# Designing a minibinder for FlgN

The target is the flagellar protein FlgN from Clostridium.

Target sequence: MNNKLNDILIKEKQAIGEVLNLLEQQYNLIVKDDALGLESIISNIEKSNKEIAIVEMERRKITKGRSMKEVIDEYKDKELEKNYDDCIMLLEETKMQKDSNSILLKQALNYTNAMINMLKPQDKGAINTYNSYGKIRR

Starting binder, the first reference: DDEEFEEGIKEAEKLIEKAKKKLKEARDDDDGDEATVRFYIILYLLGALFILSSIIELYESDDDDDDD

Computed backbone of the complex, before any changes:
């Protein structure tokens, strides 16, 4: 039926779908090593995360601490069940993409941190060995 | 549950604000160091994914499957 909870689940499905789309874009940008592209989507990802959190808090106010399985069983609403199942399916896809992106970003972070440590002199007099491996001994 | 979810969101937003500040500092200092800018872009994105991970975990805990 057209209850408030169905409307919220539809909004949640849309929000999860949007973040999944952004994560797929993020994945491609990571693989391409496109730092400017990655920067260009930061605010969109941030907004999508906030949207999901807002809609999830709205849902929880309506369910008042009951699980969605309990609410679906109580209402016996086929449309409600389908909308929730759609959200779960999208959430699982999003989790898989997020996990993949996180692994790649952590590797990129470690690599970039190593580059920073190599490029920045820590003490201009004391730590020249890396930059001048063959030069200092000469 | 709801308190835990809101606390996780607040903590993650704090991490994001820190990363955003560091990214601006790296740029405003006329750093010119692409590696430093890249580092904070990636850190910012990891913060955003941490928020998403917290949201997903809370969403999944709503199913109340813990009690085997």

Every structure and every effect on binding described here comes from computational prediction, not measurement.

## The binder's second helix and its surroundings

Q: How does the binder respond to p.Glu6Ser + p.Asp33Phe + p.Arg38Ser, in its first helix, connecting loop and second helix?

A: This mutant is predicted to diminish binding and is discarded. Ser38 loses arginine's salt bridge to target Asp33 and only grazes target Thr112. Binder Phe33 rests against target Lys120, while position 6 makes no lasting contact either way. The losses at 38 may be responsible, but no substitution is isolated.

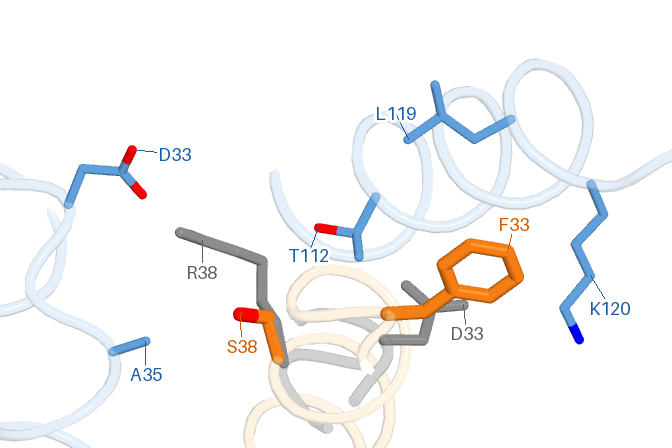
Binder p.Arg38Ser + p.Asp33Phe near target Asp33, Thr112 and Lys120, with old side chains gray, new ones orange and target residues blue. Here and below, any dashes link polar atoms that lie close in one sampled model; the text counts only contacts that most of the models share.

Q: What does p.Ala48Gln do midway along the second helix?

A: It is expected to help, and becomes the reference. Alanine offers only a backbone hydrogen bond to target Asn49. Glutamine keeps this, reaches target Ile42 and Ile45, and hydrogen-bonds to the former's backbone. Its length and polar tip probably exploit surface that alanine cannot reach.

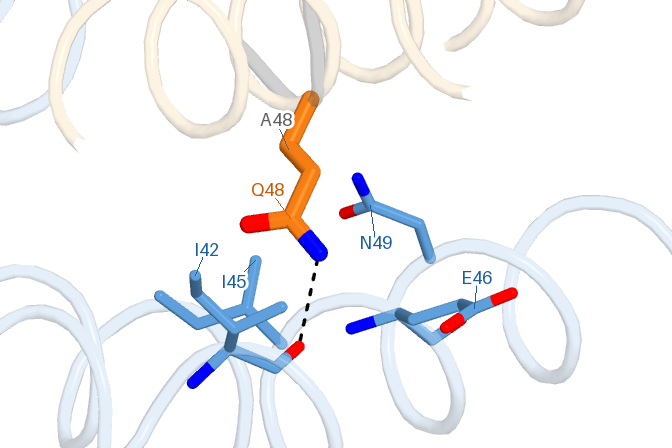
Binder p.Ala48Gln with target Ile42, Ile45, Glu46 and Asn49.

Q: What follows from p.Ile42Thr + p.Leu43Ala, earlier in that helix?

A: The pair is expected to hurt, so the reference stands. Threonine retains isoleucine's contacts with target Leu105, Ala108 and Leu109, but alanine nearly loses touch with that last leucine. Smaller, less hydrophobic side chains plausibly cover this nonpolar patch less well.

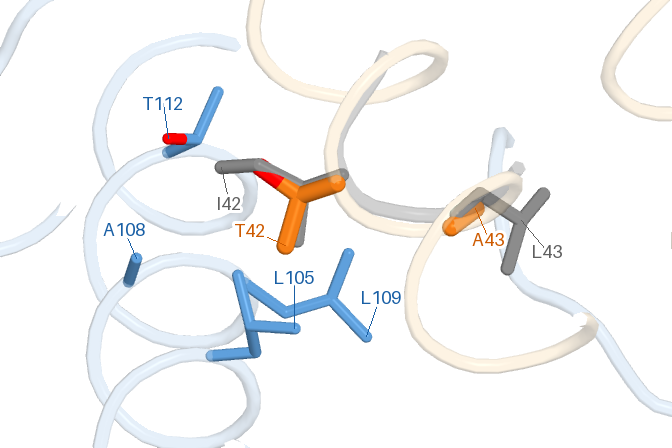
Binder p.Ile42Thr + p.Leu43Ala with target Leu105, Ala108 and Leu109.

Q: How does p.Arg27Trp + p.Ile42Trp + p.Leu46Tyr fare, spanning both helices?

A: It is predicted to diminish binding sharply and is dropped. Binder Trp27 trades a salt bridge with target Glu39 for contact with target Leu36. Binder Trp42 adds target Leu38 and Thr112, while Tyr46 shifts from target Leu105 and Lys106 to Leu109. Binder Gln48 also loses its bond to the target's Ile42 backbone. The combined bulk may disturb the helix's seating.

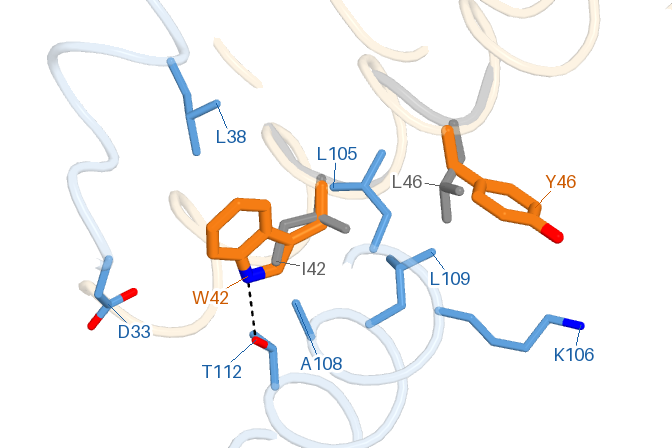
Binder p.Ile42Trp + p.Leu46Tyr with target Leu38, Leu105, Leu109 and Thr112.

Q: What about p.Tyr59Trp, late in the second helix?

A: This substitution is expected to hurt and is not kept. Tryptophan preserves tyrosine's packing, adds target Cys87, and hydrogen-bonds to target Glu12 and Glu56. However, binder Asp62 loses its hold on target Ser67 and Met68, suggesting that the larger ring fits at a neighbor's expense.

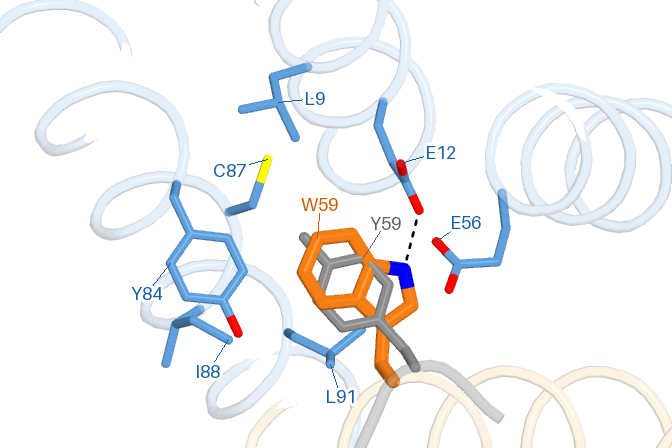
Binder p.Tyr59Trp with target Glu12, Glu56, Tyr84 and Cys87.

Q: What happens with p.Leu45His + p.Phe50Tyr, in the middle of that helix?

A: Together they are predicted to boost binding, giving a new reference. Histidine keeps leucine's contacts with target Leu38, Ile42 and Leu105, adds target Ile41, and hydrogen-bonds to target Gln26 and the Leu38 backbone. Binder Tyr50, like phenylalanine, has no stable target partner. Fuller engagement of the partly polar pocket around 45 is the likelier explanation, though the substitutions are not separated.

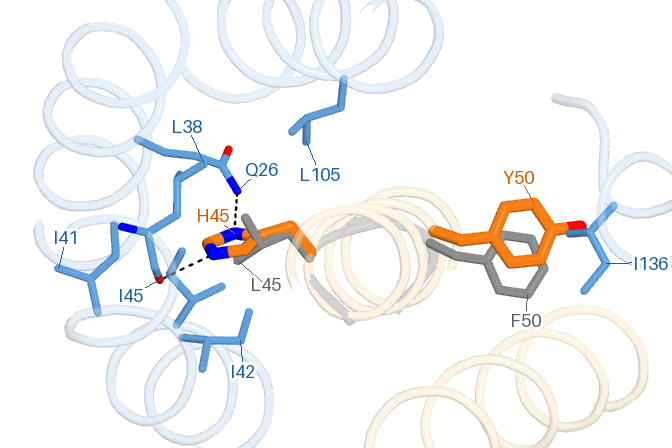
Binder p.Leu45His + p.Phe50Tyr with target Gln26, Leu38, Ile42 and Leu105.

## The helical face and the tail

Q: How does p.Arg38Glu + p.Ile42Val + p.Asp63Phe, covering the second helix and tail, compare?

A: The combination is expected to help and is carried forward. Binder Phe63 replaces a hydrogen bond to target Tyr84 with packing against target Tyr84 and Ile88. Valine touches the same patch as isoleucine. Binder Glu38 puts a like charge beside target Asp33 where a salt bridge had been, so the tail's hydrophobic gain may outweigh an electrostatic cost.

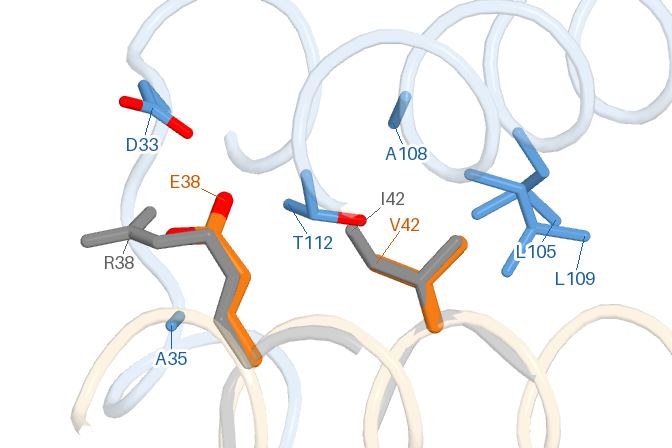
Binder p.Ile42Val + p.Arg38Glu with target Asp33, Leu105, Leu109 and Thr112.

Q: What comes of p.His45Met + p.Asp62Ser, at the second helix's middle and end?

A: Predicted binding hardly moves, and the reference stays. Methionine gives up histidine's hydrogen bonds but adds target Ile45, so packing may compensate. Serine exchanges the salt bridge to target Arg59 for a hydrogen bond and pairs its backbone with that of target Met68.

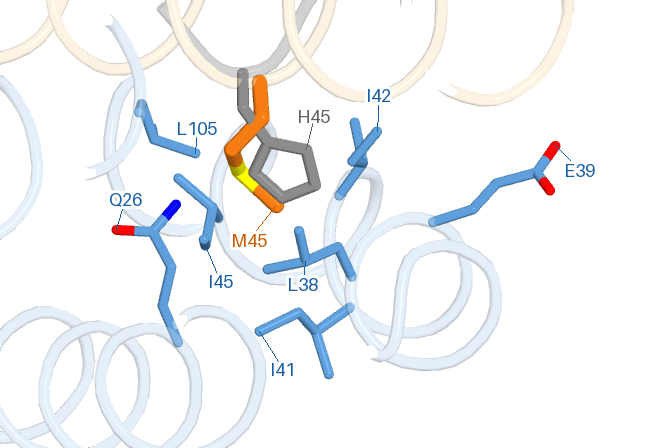
Binder p.His45Met with target Gln26, Leu38, Ile45 and Leu105.

Q: And p.Val42Thr + p.Glu60Arg, far apart on the same helix?

A: They are expected neither to help nor to hurt, and are left out. Threonine still meets target Leu105 and Leu109, though not Ala108. Arginine swaps a salt bridge with target Lys95 for one with target Glu92, plausibly an even trade. Threonine's tolerance here hints that p.Leu43Ala mattered in the earlier pair.

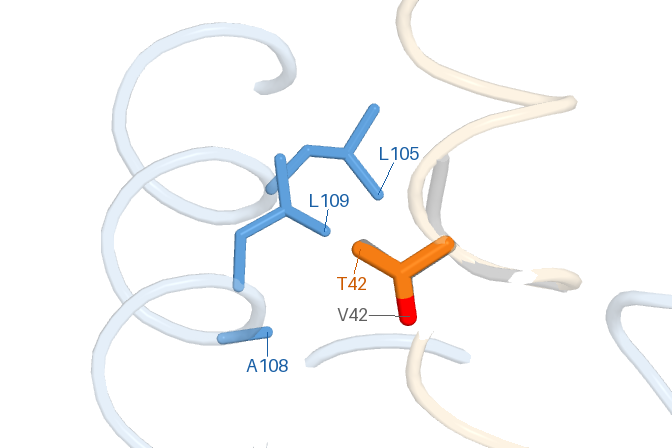
Binder p.Val42Thr with target Leu105, Ala108 and Leu109.

Q: What is the effect of p.Leu23Arg + p.Phe39Leu, one in each helix?

A: This mutant is expected to hurt badly and is rejected. Binder Arg23 turns a glancing contact with target Glu39 into a salt bridge. Binder Leu39 keeps target Leu109, Thr112 and Ile116 but loses Asn113, and packing thins at binder positions 38, 46 and 48. Either substitution could be unsettling the helix.

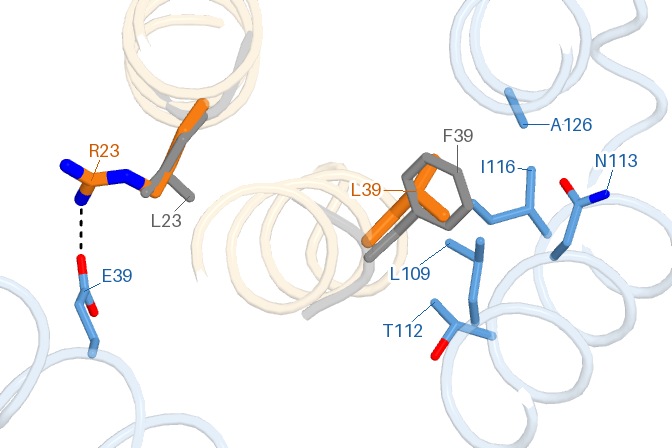
Binder p.Phe39Leu + p.Leu23Arg with target Glu39, Leu109, Asn113 and Ile116.

Q: How does p.Leu49Tyr + p.Asp65Leu, in the second helix and tail, perform?

A: It is predicted to boost binding and takes over as the reference. Tyrosine stays against target Lys98 and Ser102, leaves Asn101 and Leu105, and hydrogen-bonds to target Asp99. Binder Leu65 abandons a salt bridge with target Lys69 to lie on target Ile88, Leu91 and Glu92. Both the hydroxyl's bond and the added hydrophobic cover may contribute.

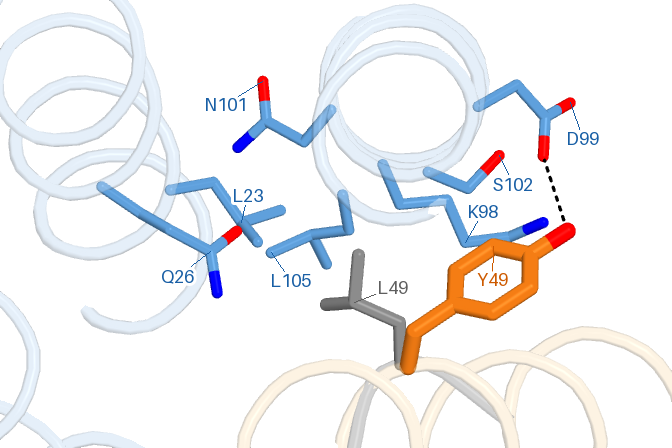
Binder p.Leu49Tyr with target Lys98, Asp99 and Ser102.

## Both ends of the second helix

Q: What does p.Glu38Lys + p.Phe39Lys do near the helix's start?

A: Little change in binding is predicted, so the reference holds. Binder Lys38 restores a salt bridge to target Asp33. Binder Lys39 loses the ring's packing with target Leu109 and Thr112, but keeps Ile116 and hydrogen-bonds to target Asn113. Polar gains seem to balance lost packing.

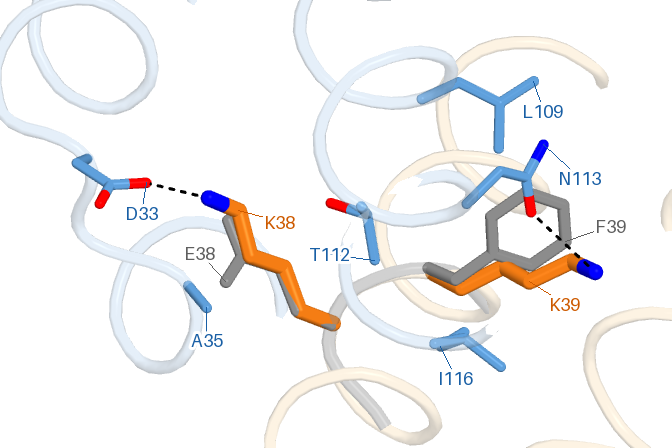
Binder p.Phe39Lys + p.Glu38Lys with target Asp33, Asn113 and Ile116.

Q: What results from p.Glu38Asp + p.Asp62Glu + p.Leu65Met?

A: The expected effect is neutral, and none is retained. Binder Asp38 no longer approaches target Asp33 or Thr112. Binder Glu62 keeps salt bridges to target Arg59 and Arg60 but nears the negative target Glu56, while methionine loses target Ile88. Each preserves its chemical class, which may explain the tolerance.

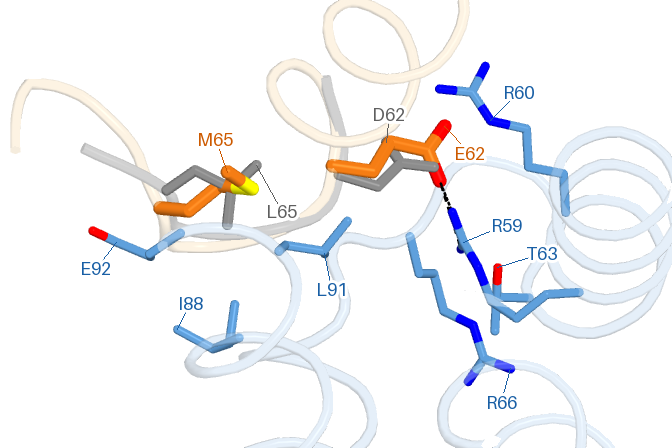
Binder p.Asp62Glu + p.Leu65Met with target Arg59, Arg60, Ile88 and Leu91.

Q: How does p.Tyr59Ile compare?

A: Binding is predicted to stay about level, and tyrosine remains. Isoleucine touches target Glu56 and Leu91 but loses target Glu12, Ile16 and Ile52. New packing by binder Leu52, Ile56 and Leu58 may make up the difference.

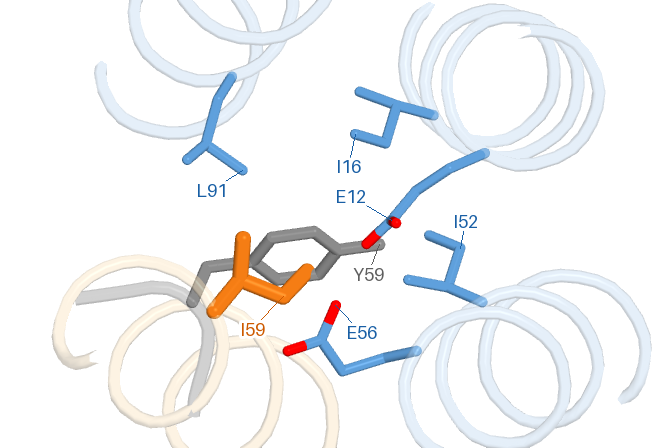
Binder p.Tyr59Ile with target Glu12, Ile16, Glu56 and Leu91.

## The first helix

Q: What happens with p.Ala19Leu?

A: It is predicted to diminish binding greatly, so alanine stays. Neither residue has a lasting target contact, so the effect appears indirect. The first helix gains contacts elsewhere, while binder Leu46, Tyr49 and Ile51 lose theirs with target Lys106, Asp99 and Asn49, respectively. Added bulk may alter how the binder's helices sit together.

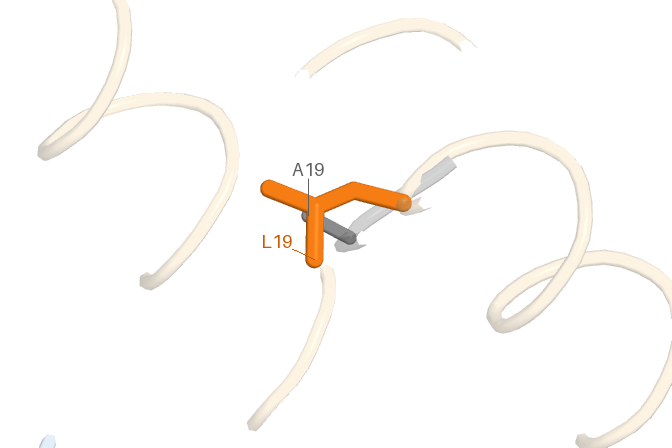
Binder p.Ala19Leu, with no target residue near enough to draw.

## Polar positions across the interface

Q: What does p.Asp62Thr + p.Asp67Gln do at the second helix's end and in the tail?

A: No appreciable change in binding is expected, and the reference continues. Threonine replaces salt bridges to target Arg59 and Arg60 with a hydrogen bond to the former, keeping the backbone bond to target Met68. Position 67 loses only a faint contact with target Lys95. Charge at 62 appears dispensable.

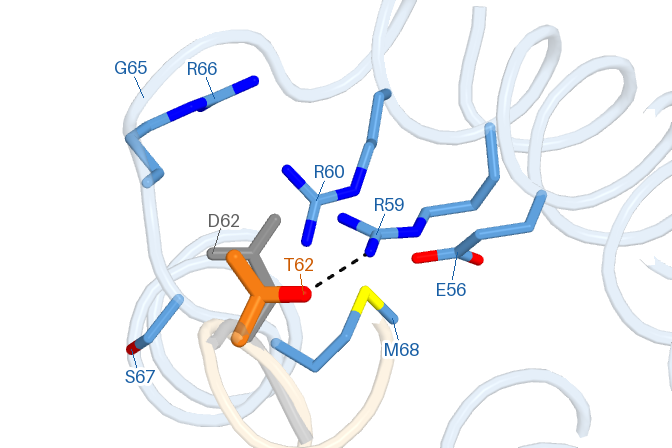
Binder p.Asp62Thr with target Arg59, Arg60 and Met68.

Q: What about p.Asp33Gly + p.Asp66Ser, in the loop and tail?

A: This pair leaves predicted binding much the same and is set aside. Glycine loses the salt bridge to target Lys120. Serine keeps the backbone bonds to target Glu92 and Lys95 and replaces repulsion from that glutamate with a hydrogen bond, possibly offsetting the loss.

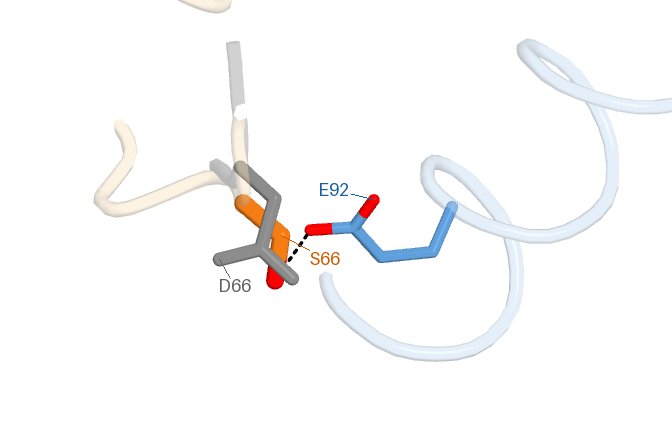
Binder p.Asp66Ser with target Glu92.

Q: How does p.His45Gln + p.Tyr59Phe fare in the second helix?

A: It is predicted neither to boost nor to diminish binding, and is not adopted. Glutamine reproduces histidine's hydrogen bonds to target Gln26 and the Leu38 backbone. Phenylalanine keeps tyrosine's packing without the bond to target Glu12, suggesting that the hydroxyl adds little.

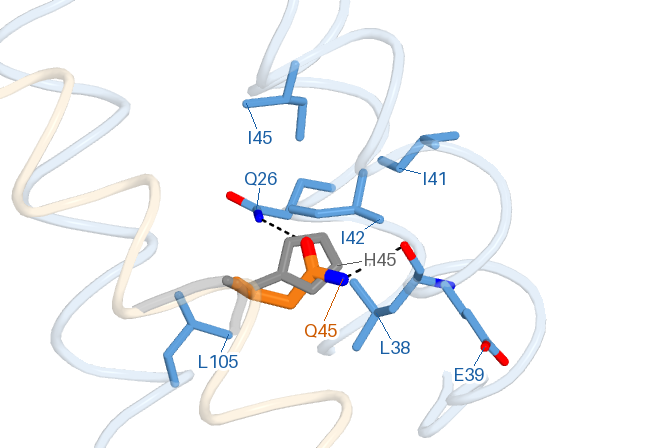
Binder p.His45Gln with target Gln26, Leu38, Ile42 and Leu105.

## The whole interface

The best design carries p.Arg38Glu + p.Ile42Val + p.Leu45His + p.Ala48Gln + p.Leu49Tyr + p.Phe50Tyr + p.Asp63Phe + p.Asp65Leu. Together these are predicted to boost binding greatly over the start, with a confidently modelled interface.

Its sequence: DDEEFEEGIKEAEKLIEKAKKKLKEARDDDDGDEATVEFYIVLYHLGQYYILSSIIELYESDFDLDDD

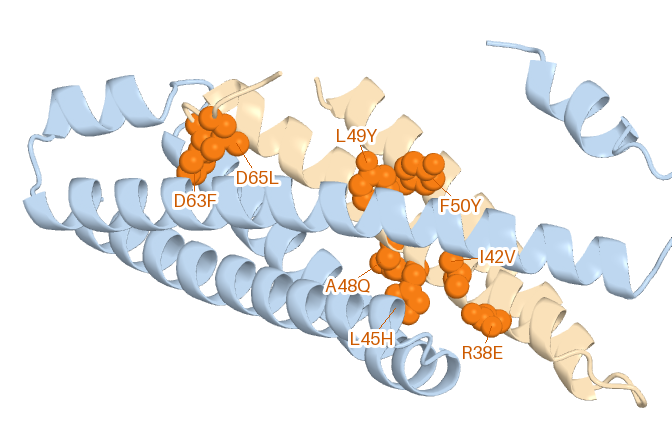
The final complex, with the target pale blue, the binder pale orange and side chains that differ from the start as orange spheres.

The predictions favor an interface carried by the binder's second helix and tail. Moderately sized residues at 42, 43 and 46, mostly hydrophobic, cover the patch around target Leu105 and Leu109. Glutamine at 48, the only gain isolated to one substitution, combines packing with hydrogen bonding. Position 45 suits side chains that reach target Gln26, whether histidine, glutamine or methionine. Tyrosine at 49 and hydrophobic residues at 63 and 65, near target Ile88 and Leu91, belong to favored combinations.

Binder positions 38 and 62 tolerate varied charge, and 59 accepts tyrosine, phenylalanine or isoleucine. The predictions disfavor leucine at 19, tryptophan at 59, combined large aromatics at 27, 42 and 46, and shrinking 42 and 43 together. They also argue against arginine at 23 paired with leucine at 39, and serines at 6 and 38 combined with phenylalanine at 33.